Substitutions in a helical minibinder against a Bacteroidaceae tetratricopeptide repeat protein

Target sequence: MPTDYNKAFNYFMKAANEESTESYFCIGNCYLNGLGVEKDEKEAARWFLKAAELGEPDSMFHLAWMYQEGIGVEQNSELSTEYLYKAAEAEWEPAIRIIKGED

Starting binder sequence: MSLEELEEYLRRHGGSPEVRYLAGEVERYRRLVERLRRDGRVSEEYIRAVEMVLAYFERELLEALREEAARQ

Here is the predicted structure of the unmutated complex.
Amino acid sequence: MPTDYNKAFNYFMKAANEESTESYFCIGNCYLNGLGVEKDEKEAARWFLKAAELGEPDSMFHLAWMYQEGIGVEQNSELSTEYLYKAAEAEWEPAIRIIKGED
Amino acid sequence: MSLEELEEYLRRHGGSPEVRYLAGEVERYRRLVERLRRDGRVSEEYIRAVEMVLAYFERELLEALREEAARQ
């Protein structure tokens, strides 16, 4: 039985109207994975960008991956690397491991 | 096999790109739930919404790890 992903999405949108940065990241993932909304990689990138502009490092990591693979955006390895460094500057450990060549 | 045991396997062996992505999402959402509960600034309904997304990624990760282990 499908869970109430649509309810989750609606809660995230309500929080986004109150400028919650965490909600922007969650909304991005809903669009990326089709949770409570139709999957839309371009829309996911837009929401991750909003969160990244507010300093949310998990969204910076997602943008780096999306630019590297051309998911929802035009492929761009230079922007991918830029977002990885931004996430690392925010002391986000997975991005630090990627930059050092760790998986 | 528990999710924790599968996560330990991943730390040792790296996993496929799909498994690494899903493991990253699980870690991110676990940290988010912990922070939201500690801060106490959001409703329990919001935290449950985040936990639904976490559960989705946990289930996807478990299934992906089982399939990878079966191939090896």
């Amino acid at each position: 039985m499908p869970t109430d992903y649509n309810k989750a999405f609606n809660y995230f949108m309500k929080a986004a109207n109150e400028e919650s940065t965490e909600s922007y990241f969650c909304i991005g993932n809903c669009y990326l994975n089709g949770l409570g909304v139709e999957k839309d990689e371009k829309e996911a990138a837009r929401w991750f960008l909003k969160a990244a502009e507010l300093g949310e490092p998990d969204s910076m990591f997602h943008l780096a991956w999306m630019y590297q693979e051309g998911i929802g955006v035009e492929q761009n390895s230079e922007l991918s690397t830029e977002y990885l460094y931004k996430a690392a500057e925010a002391e986000w450990e997975p991005a630090i491991r990627i930059i050092k060549g760790e998986d | 096999m528990s999710l924790e045991e599968l996560e330990e396997y991943l730390r040792r062996h790296g996993g496929s790109p799909e498994v690494r992505y899903l493991a990253g999402e699980v870690e991110r959402y676990r940290r988010l739930v912990e922070r939201l509960r500690r801060d106490g600034r959001v409703s329990e309904e919001y935290i449950r919404a985040v936990e639904m997304v976490l559960a989705y990624f946990e289930r996807e990760l478990l299934e992906a790890l089982r399939e990878e282990a079966a191939r090896q």

The binder starts with its second and third helices lying across the target's helical repeats. The site runs from target Y5, Y11, F12 and L35, past polar N29 and N33 and acidic E22 and D58, to H62 and W65. All structures are modelled, and each effect described comes from a computed assessment of the interface, with nothing measured. Every step alters the parent, meaning the best binder so far.

Step 1 is Y46R in helix 3, where the tyrosine packs against target Y11, F12 and A15 and hydrogen-bonds to the S23 backbone. Predicted binding is about level with the parent, which stays. The arginine keeps target Y11 and hydrogen-bonds to S20, while binder R35 loses target E22. Position 46 apparently does not need a ring.

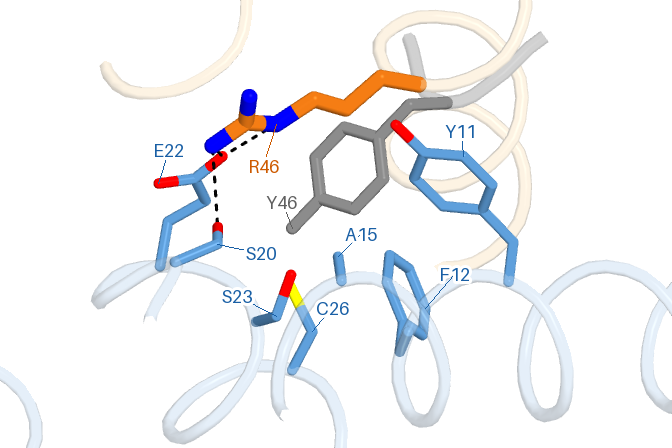
Y46R beside target Y11, F12, A15 and S20, with the old side chain gray, the new one orange and target residues blue. Dashes in these pictures mark polar contacts in a single prediction; a bond that most other predictions lack is treated as absent in the text.

Step 2 combines R35N and F57Y. R35, in helix 2, forms a salt bridge with target E22, and F57, in helix 3, rests on target N29 and N33. In silico, the pair should lower affinity. The variant cannot be placed reliably, so either the lost charge or the added hydroxyl could be responsible.

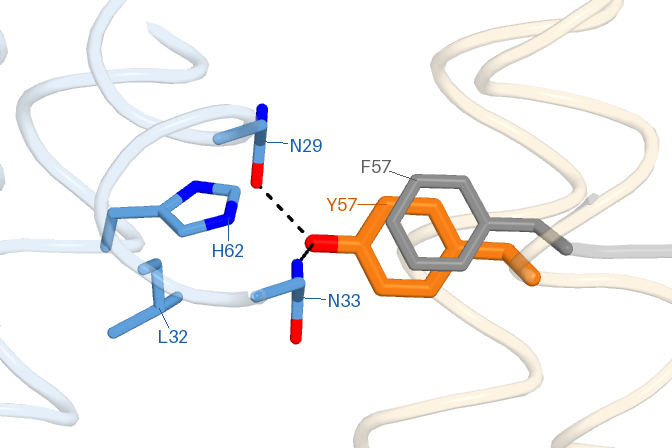
F57Y with target N29, N33 and H62.

Step 3 makes M52D and Y56W in helix 3. M52 lies on target T3, D4 and Y5, and Y56 on target Y5, N33 and L35. Affinity is estimated to be close to that of the parent, which is retained. The aspartate touches only target T3, and binder V53 loses target L35. The tryptophan keeps the tyrosine's partners, suggesting that another large aromatic fits.

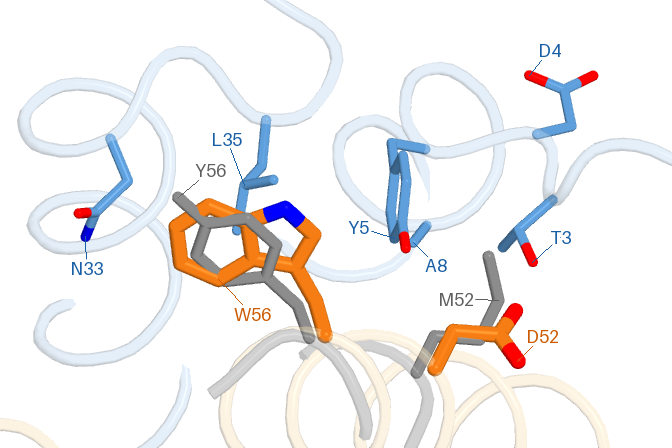
M52D and Y56W with target T3, D4, Y5, N33 and L35.

Step 4 brings together L10F, Y21W and Y46D. L10, in helix 1, has no consistent target contact, Y21, in helix 2, rests on target W65, and Y46 sits against target Y11, F12 and A15. Predicted binding goes up, and this becomes the parent. The pose shifts: W21 spreads over target F61, H62 and W65, and D46 keeps target Y11 while forming a salt bridge with K14. F10 still has no regular partner. The broader ring and the new charge pair are both plausible contributors, but this step cannot separate them.

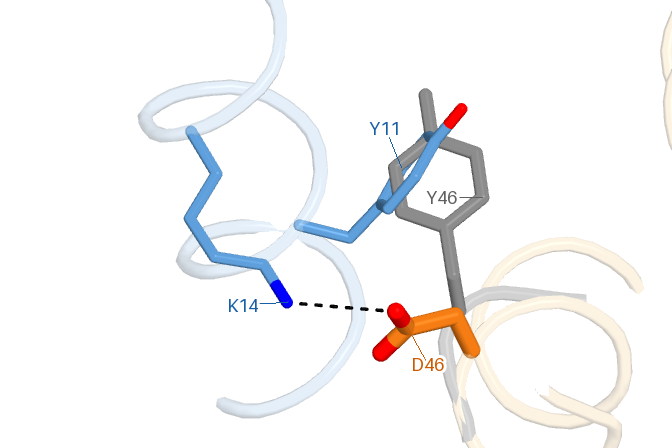
Y46D with target Y11 and K14.

Step 5 is L36F, at a helix 2 leucine that leans on target Y11. In silico, it should lower affinity sharply. No dependable pose emerges, but a rigid ring may be too bulky for this spot.

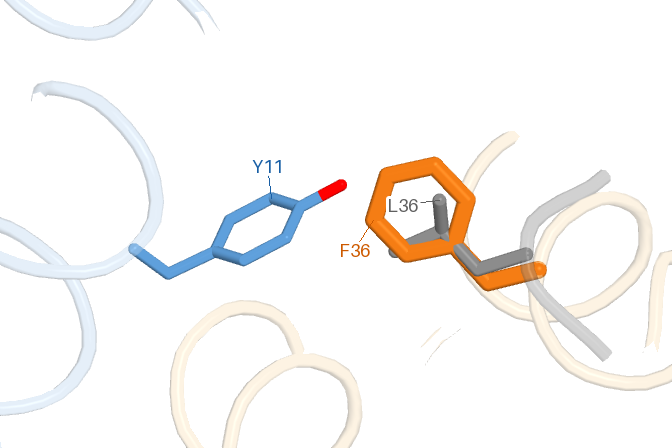
L36F next to target Y11.

Step 6 pairs L32F with L36E in helix 2. Binder L32 only grazes target F12, E22 and C26, while L36 contacts target Y11. Affinity is estimated to be far below the parent's, with the binding mode uncertain. Crowding at 32 or a charge in place of the nonpolar contact at 36 could explain it.

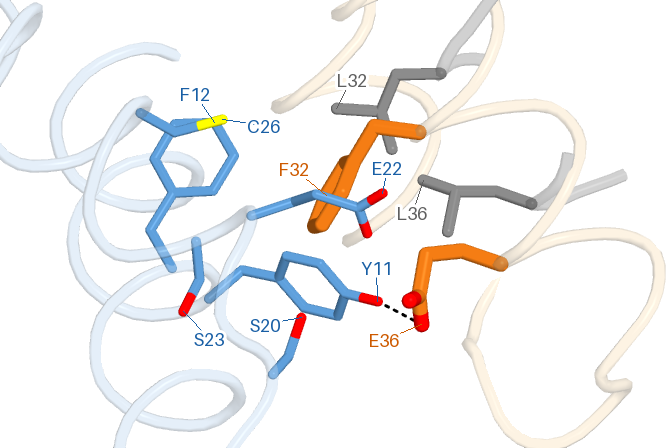
L32F and L36E with target Y11, F12, E22 and C26.

Step 7 makes R28E and M52L. R28, in helix 2, packs on target F25 and forms a salt bridge with D58, and M52 touches target D4 and Y5. Predicted binding drops relative to the parent. The leucine preserves the methionine's contacts, whereas E28 brings a negative charge close to target D58, making repulsion the likelier cause.

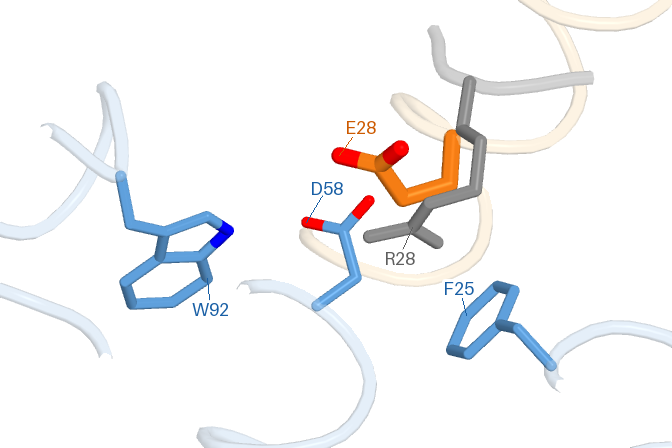
R28E with target F25 and D58.

Step 8 combines E25K, A49M and F57K. E25, in helix 2, hydrogen-bonds to target N29 and H62. In helix 3, A49 sits against target K7 and A8, and F57 against target N33. In silico, the combination should greatly lower affinity. Without a trustworthy pose, the charge reversal, added bulk and lost ring all remain suspects.

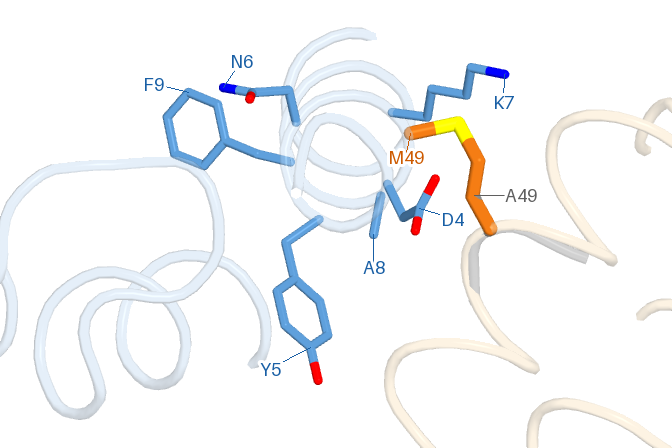
A49M with target D4, K7 and A8.

Step 9 is Y56M. The tyrosine covers target Y5, N33 and L35 and here also hydrogen-bonds to N33. Affinity is estimated to be much lower than the parent's, and the complex is not confidently modelled. Since tryptophan was accommodated in step 3, a flexible methionine probably lacks the broad ring this patch suits.

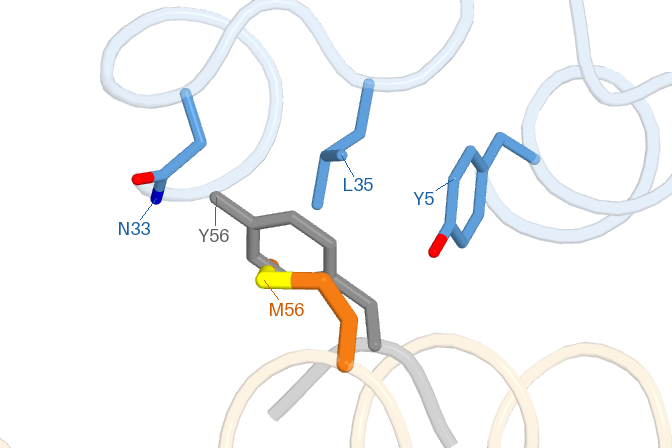
Y56M with target Y5, N33 and L35.

Step 10 is A49P, at the alanine facing target K7 and A8. Predicted binding falls steeply, and no reliable pose is found. Proline lacks a backbone amide hydrogen and may distort helix 3 where it lies close to the target.

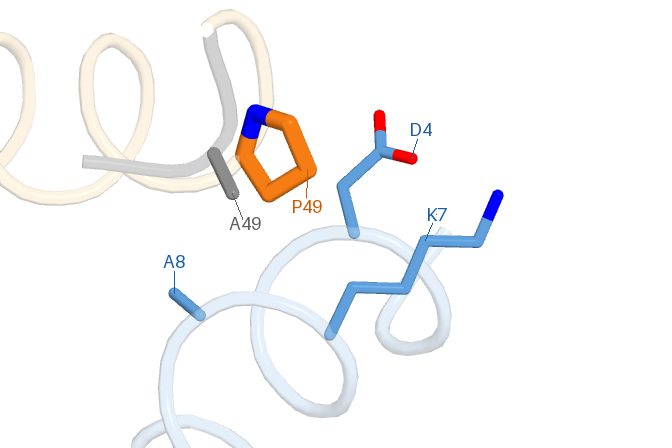
A49P with target D4, K7 and A8.

Step 11 makes S16P and P17K in the loop between helices 1 and 2, where neither residue regularly touches the target. In silico, the pair should raise affinity, and it is carried forward. P16 rests on target W65, while K17 has no consistent partner. Helix 1 also gains contacts, with binder L6 on target L84 and binder F10 on target A64 and W65. Moving the proline may reshape the loop so that this helix settles against the target.

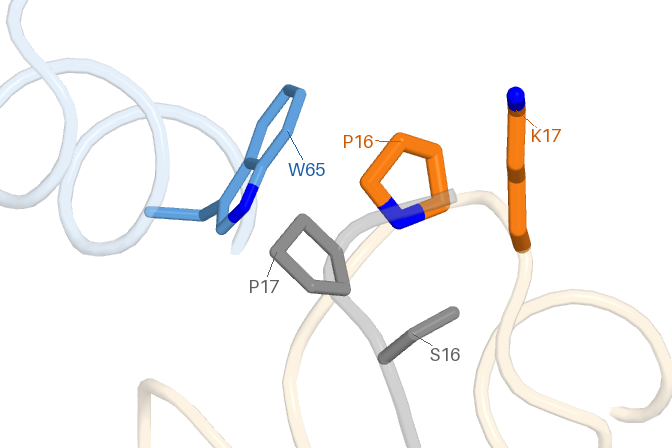
S16P and P17K with target W65.

Step 12 is A49D, again at the alanine against target K7 and A8. Affinity is estimated to be lower than the parent's. The aspartate touches the same residues without forming a salt bridge to the lysine, and binder E45 loses its packing on target K7. Taken with the other variants at 49, this suggests a tight spot suited to a small, helix-favoring residue.

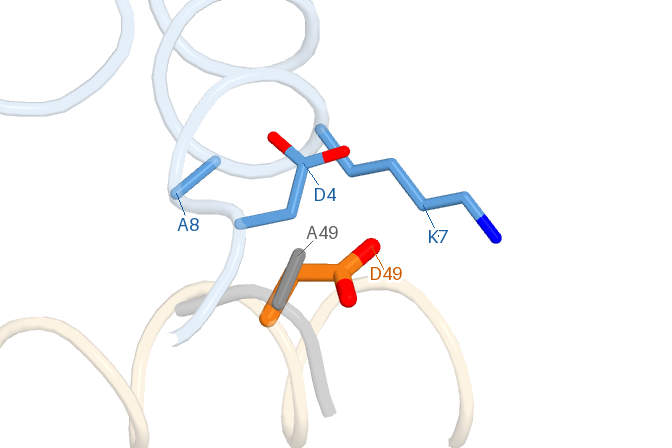
A49D with target D4, K7 and A8.

Step 13 is W21Y, restoring the starting residue where tryptophan spans target F61, H62 and W65. Predicted binding is down from the parent. The tyrosine reaches only target H62, and binder L6 loses target L84. Made alone, this substitution supports a real role for the larger ring, probably in covering the aromatic patch.

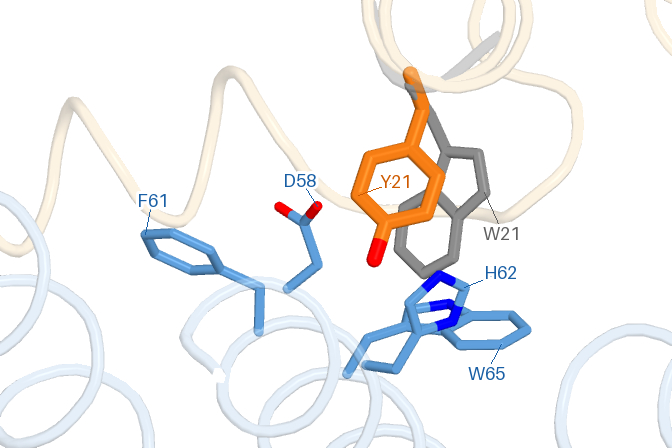
W21Y with target F61, H62 and W65.

Step 14 combines E7S, R35M and F57G. E7, in helix 1, brushes target Q68, S77 and T81, R35 pairs with target E22, and F57 lies on target N33. In silico, these should lower affinity severely. Binder S7 and G57 make no lasting contact, M35 hardly reaches target E22, and binder E25 loses its hydrogen bond to target N29. The losses probably add up, and glycine may also destabilize helix 3.

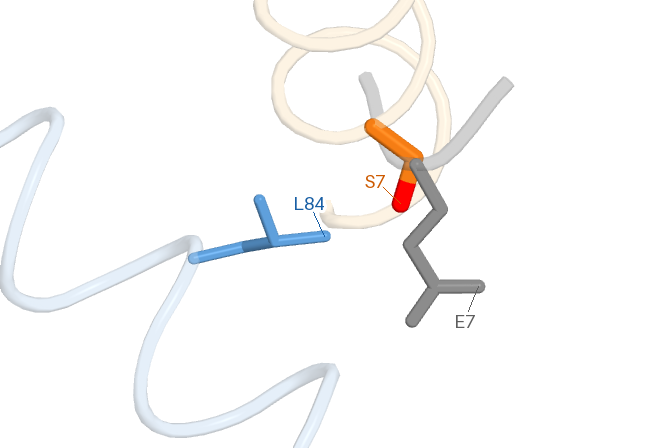
E7S with target L84.

Step 15 is V50F, at a helix 3 valine nestled against target Y11 and F12. Affinity is estimated to be far lower than the parent's. The ring additionally reaches target E22 and C26, but binder E25, R28 and L36 lose contacts with target N29, F25 and Y11, respectively. The extra bulk seems to push neighboring interactions out of place.

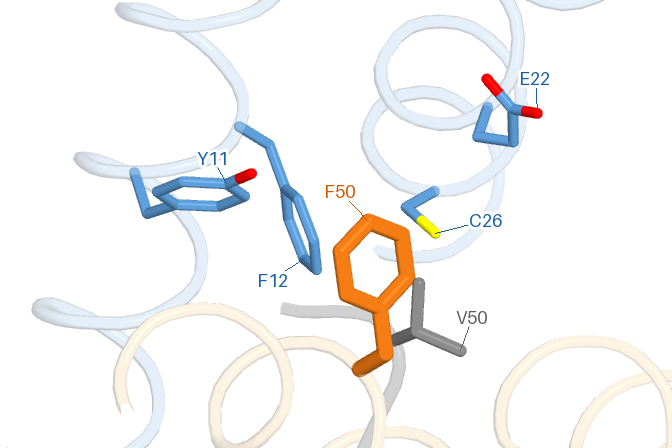
V50F with target Y11, F12, E22 and C26.

Step 16 is Y9R in helix 1, where the tyrosine touches target I98. Predicted binding rises, making this the parent. The arginine keeps target I98, reaches G101 and hydrogen-bonds to the I99 backbone. Binder L6, F10 and H13 gain contacts with target I99, I98 and F61, respectively. Arginine likely suits the carbonyls exposed at the end of this target helix.

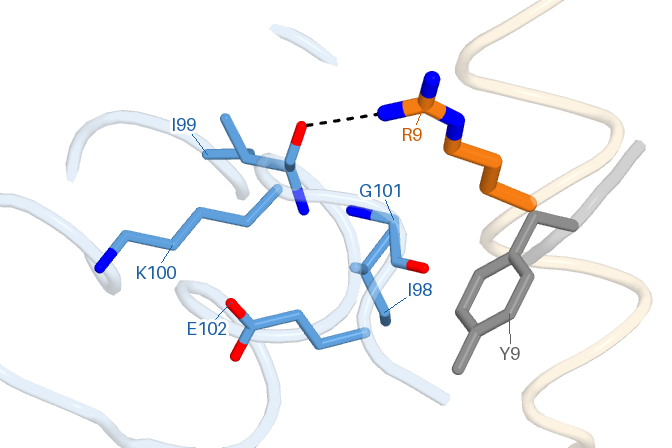
Y9R with target I98, I99 and G101.

Step 17 pairs R9K with Y56M. R9 contacts target I98, G101 and the I99 backbone, and Y56 covers target Y5, N33 and L35. In silico, the pair should lower affinity. The lysine retains only target G101, the methionine misses target N33, and binder M52 loses target Y5. Y56M was already unfavorable alone, so lysine's share is unclear, although it does not reproduce the backbone hydrogen bond.

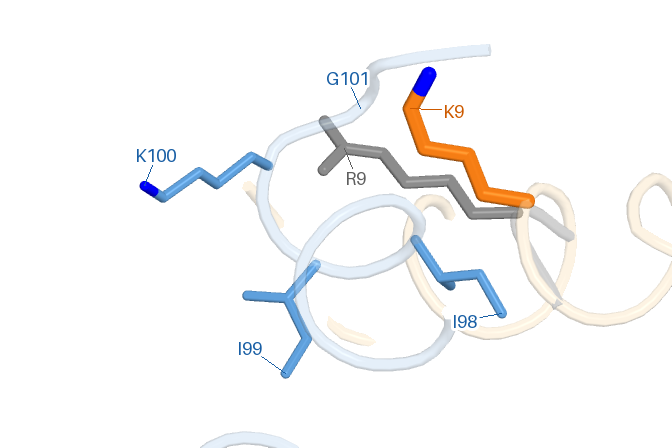
R9K with target I98, I99 and G101.

Step 18 is V19P, near the start of helix 2, at a valine with no regular target contact. Affinity is estimated to be higher than the parent's, and the substitution is kept. The proline also stays clear of the target, while packing on target D103 passes from binder R20 to H13. The contacts do not clearly explain the gain, though proline may stiffen the start of the helix.

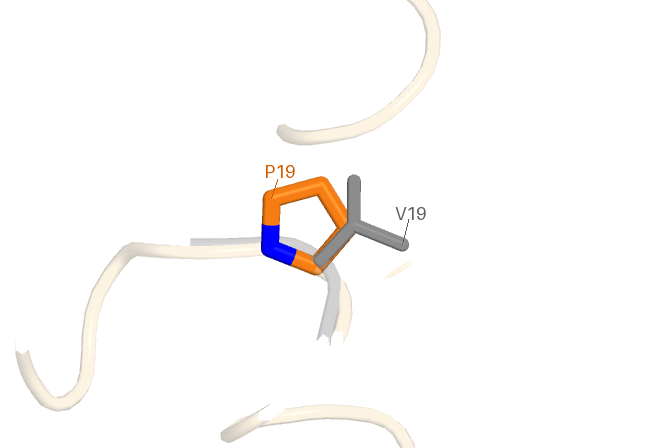
V19P, with no target residue near enough to be drawn.

Step 19 is G15W, at a loop glycine that just grazes target W65. Predicted binding is far down on the parent. The tryptophan packs against target H62 and W65, but binder H13 and R20 lose their hydrogen bond and salt bridge to target D103. The loop may need glycine's flexibility or small size to position those residues.

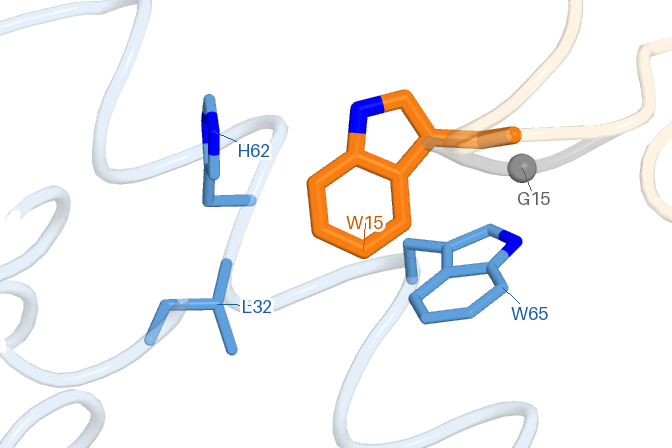
G15W with target L32, H62 and W65.

The best design overall comes from step 18 and carries Y9R, L10F, S16P, P17K, V19P, Y21W and Y46D. It is predicted to bind far better than the starting binder, with a confidently modelled interface.

Final binder sequence: MSLEELEERFRRHGGPKEPRWLAGEVERYRRLVERLRRDGRVSEEDIRAVEMVLAYFERELLEALREEAARQ

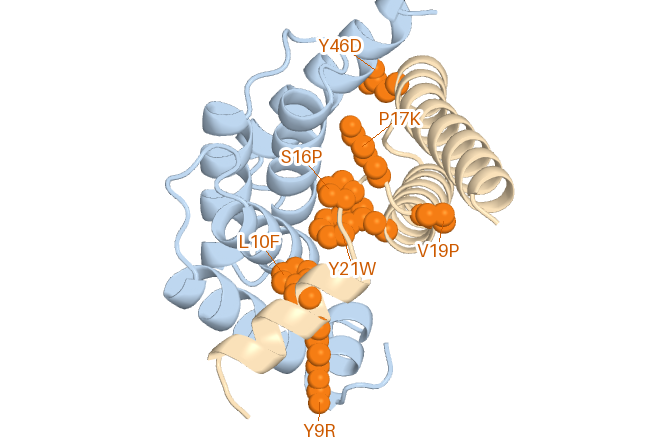
The final complex, with the target pale blue, the binder pale orange and side chains that differ from the start as orange spheres.

For this target, the predictions favor a binder that engages with all three helices. Around target F61, H62 and W65, they favor tryptophan at binder position 21, accompanied by F10 and P16. Binder L6 and F10 cover the nonpolar surface at target L84 and I98, and arginine at 9 meets the backbone of target I98 and I99. In the center, the favored design has binder E25 hydrogen-bonding to target N29 and H62, with arginines at 28 and 35 facing target D58 and E22, though these positions were changed only alongside others.

Along the remaining surface, the predictions favor a large aromatic at binder position 56 over target Y5, N33 and L35, and modest nonpolar side chains at 36, 49 and 50. Position 46 is more permissive, and aspartate there pairs with target K14. They disfavor phenylalanine at 36 or 50, tryptophan in place of G15, aspartate or proline at 49, and probably an acid at 28. Proline looks useful in the loop and at the start of helix 2, but should stay out of helix 3 where it meets the target.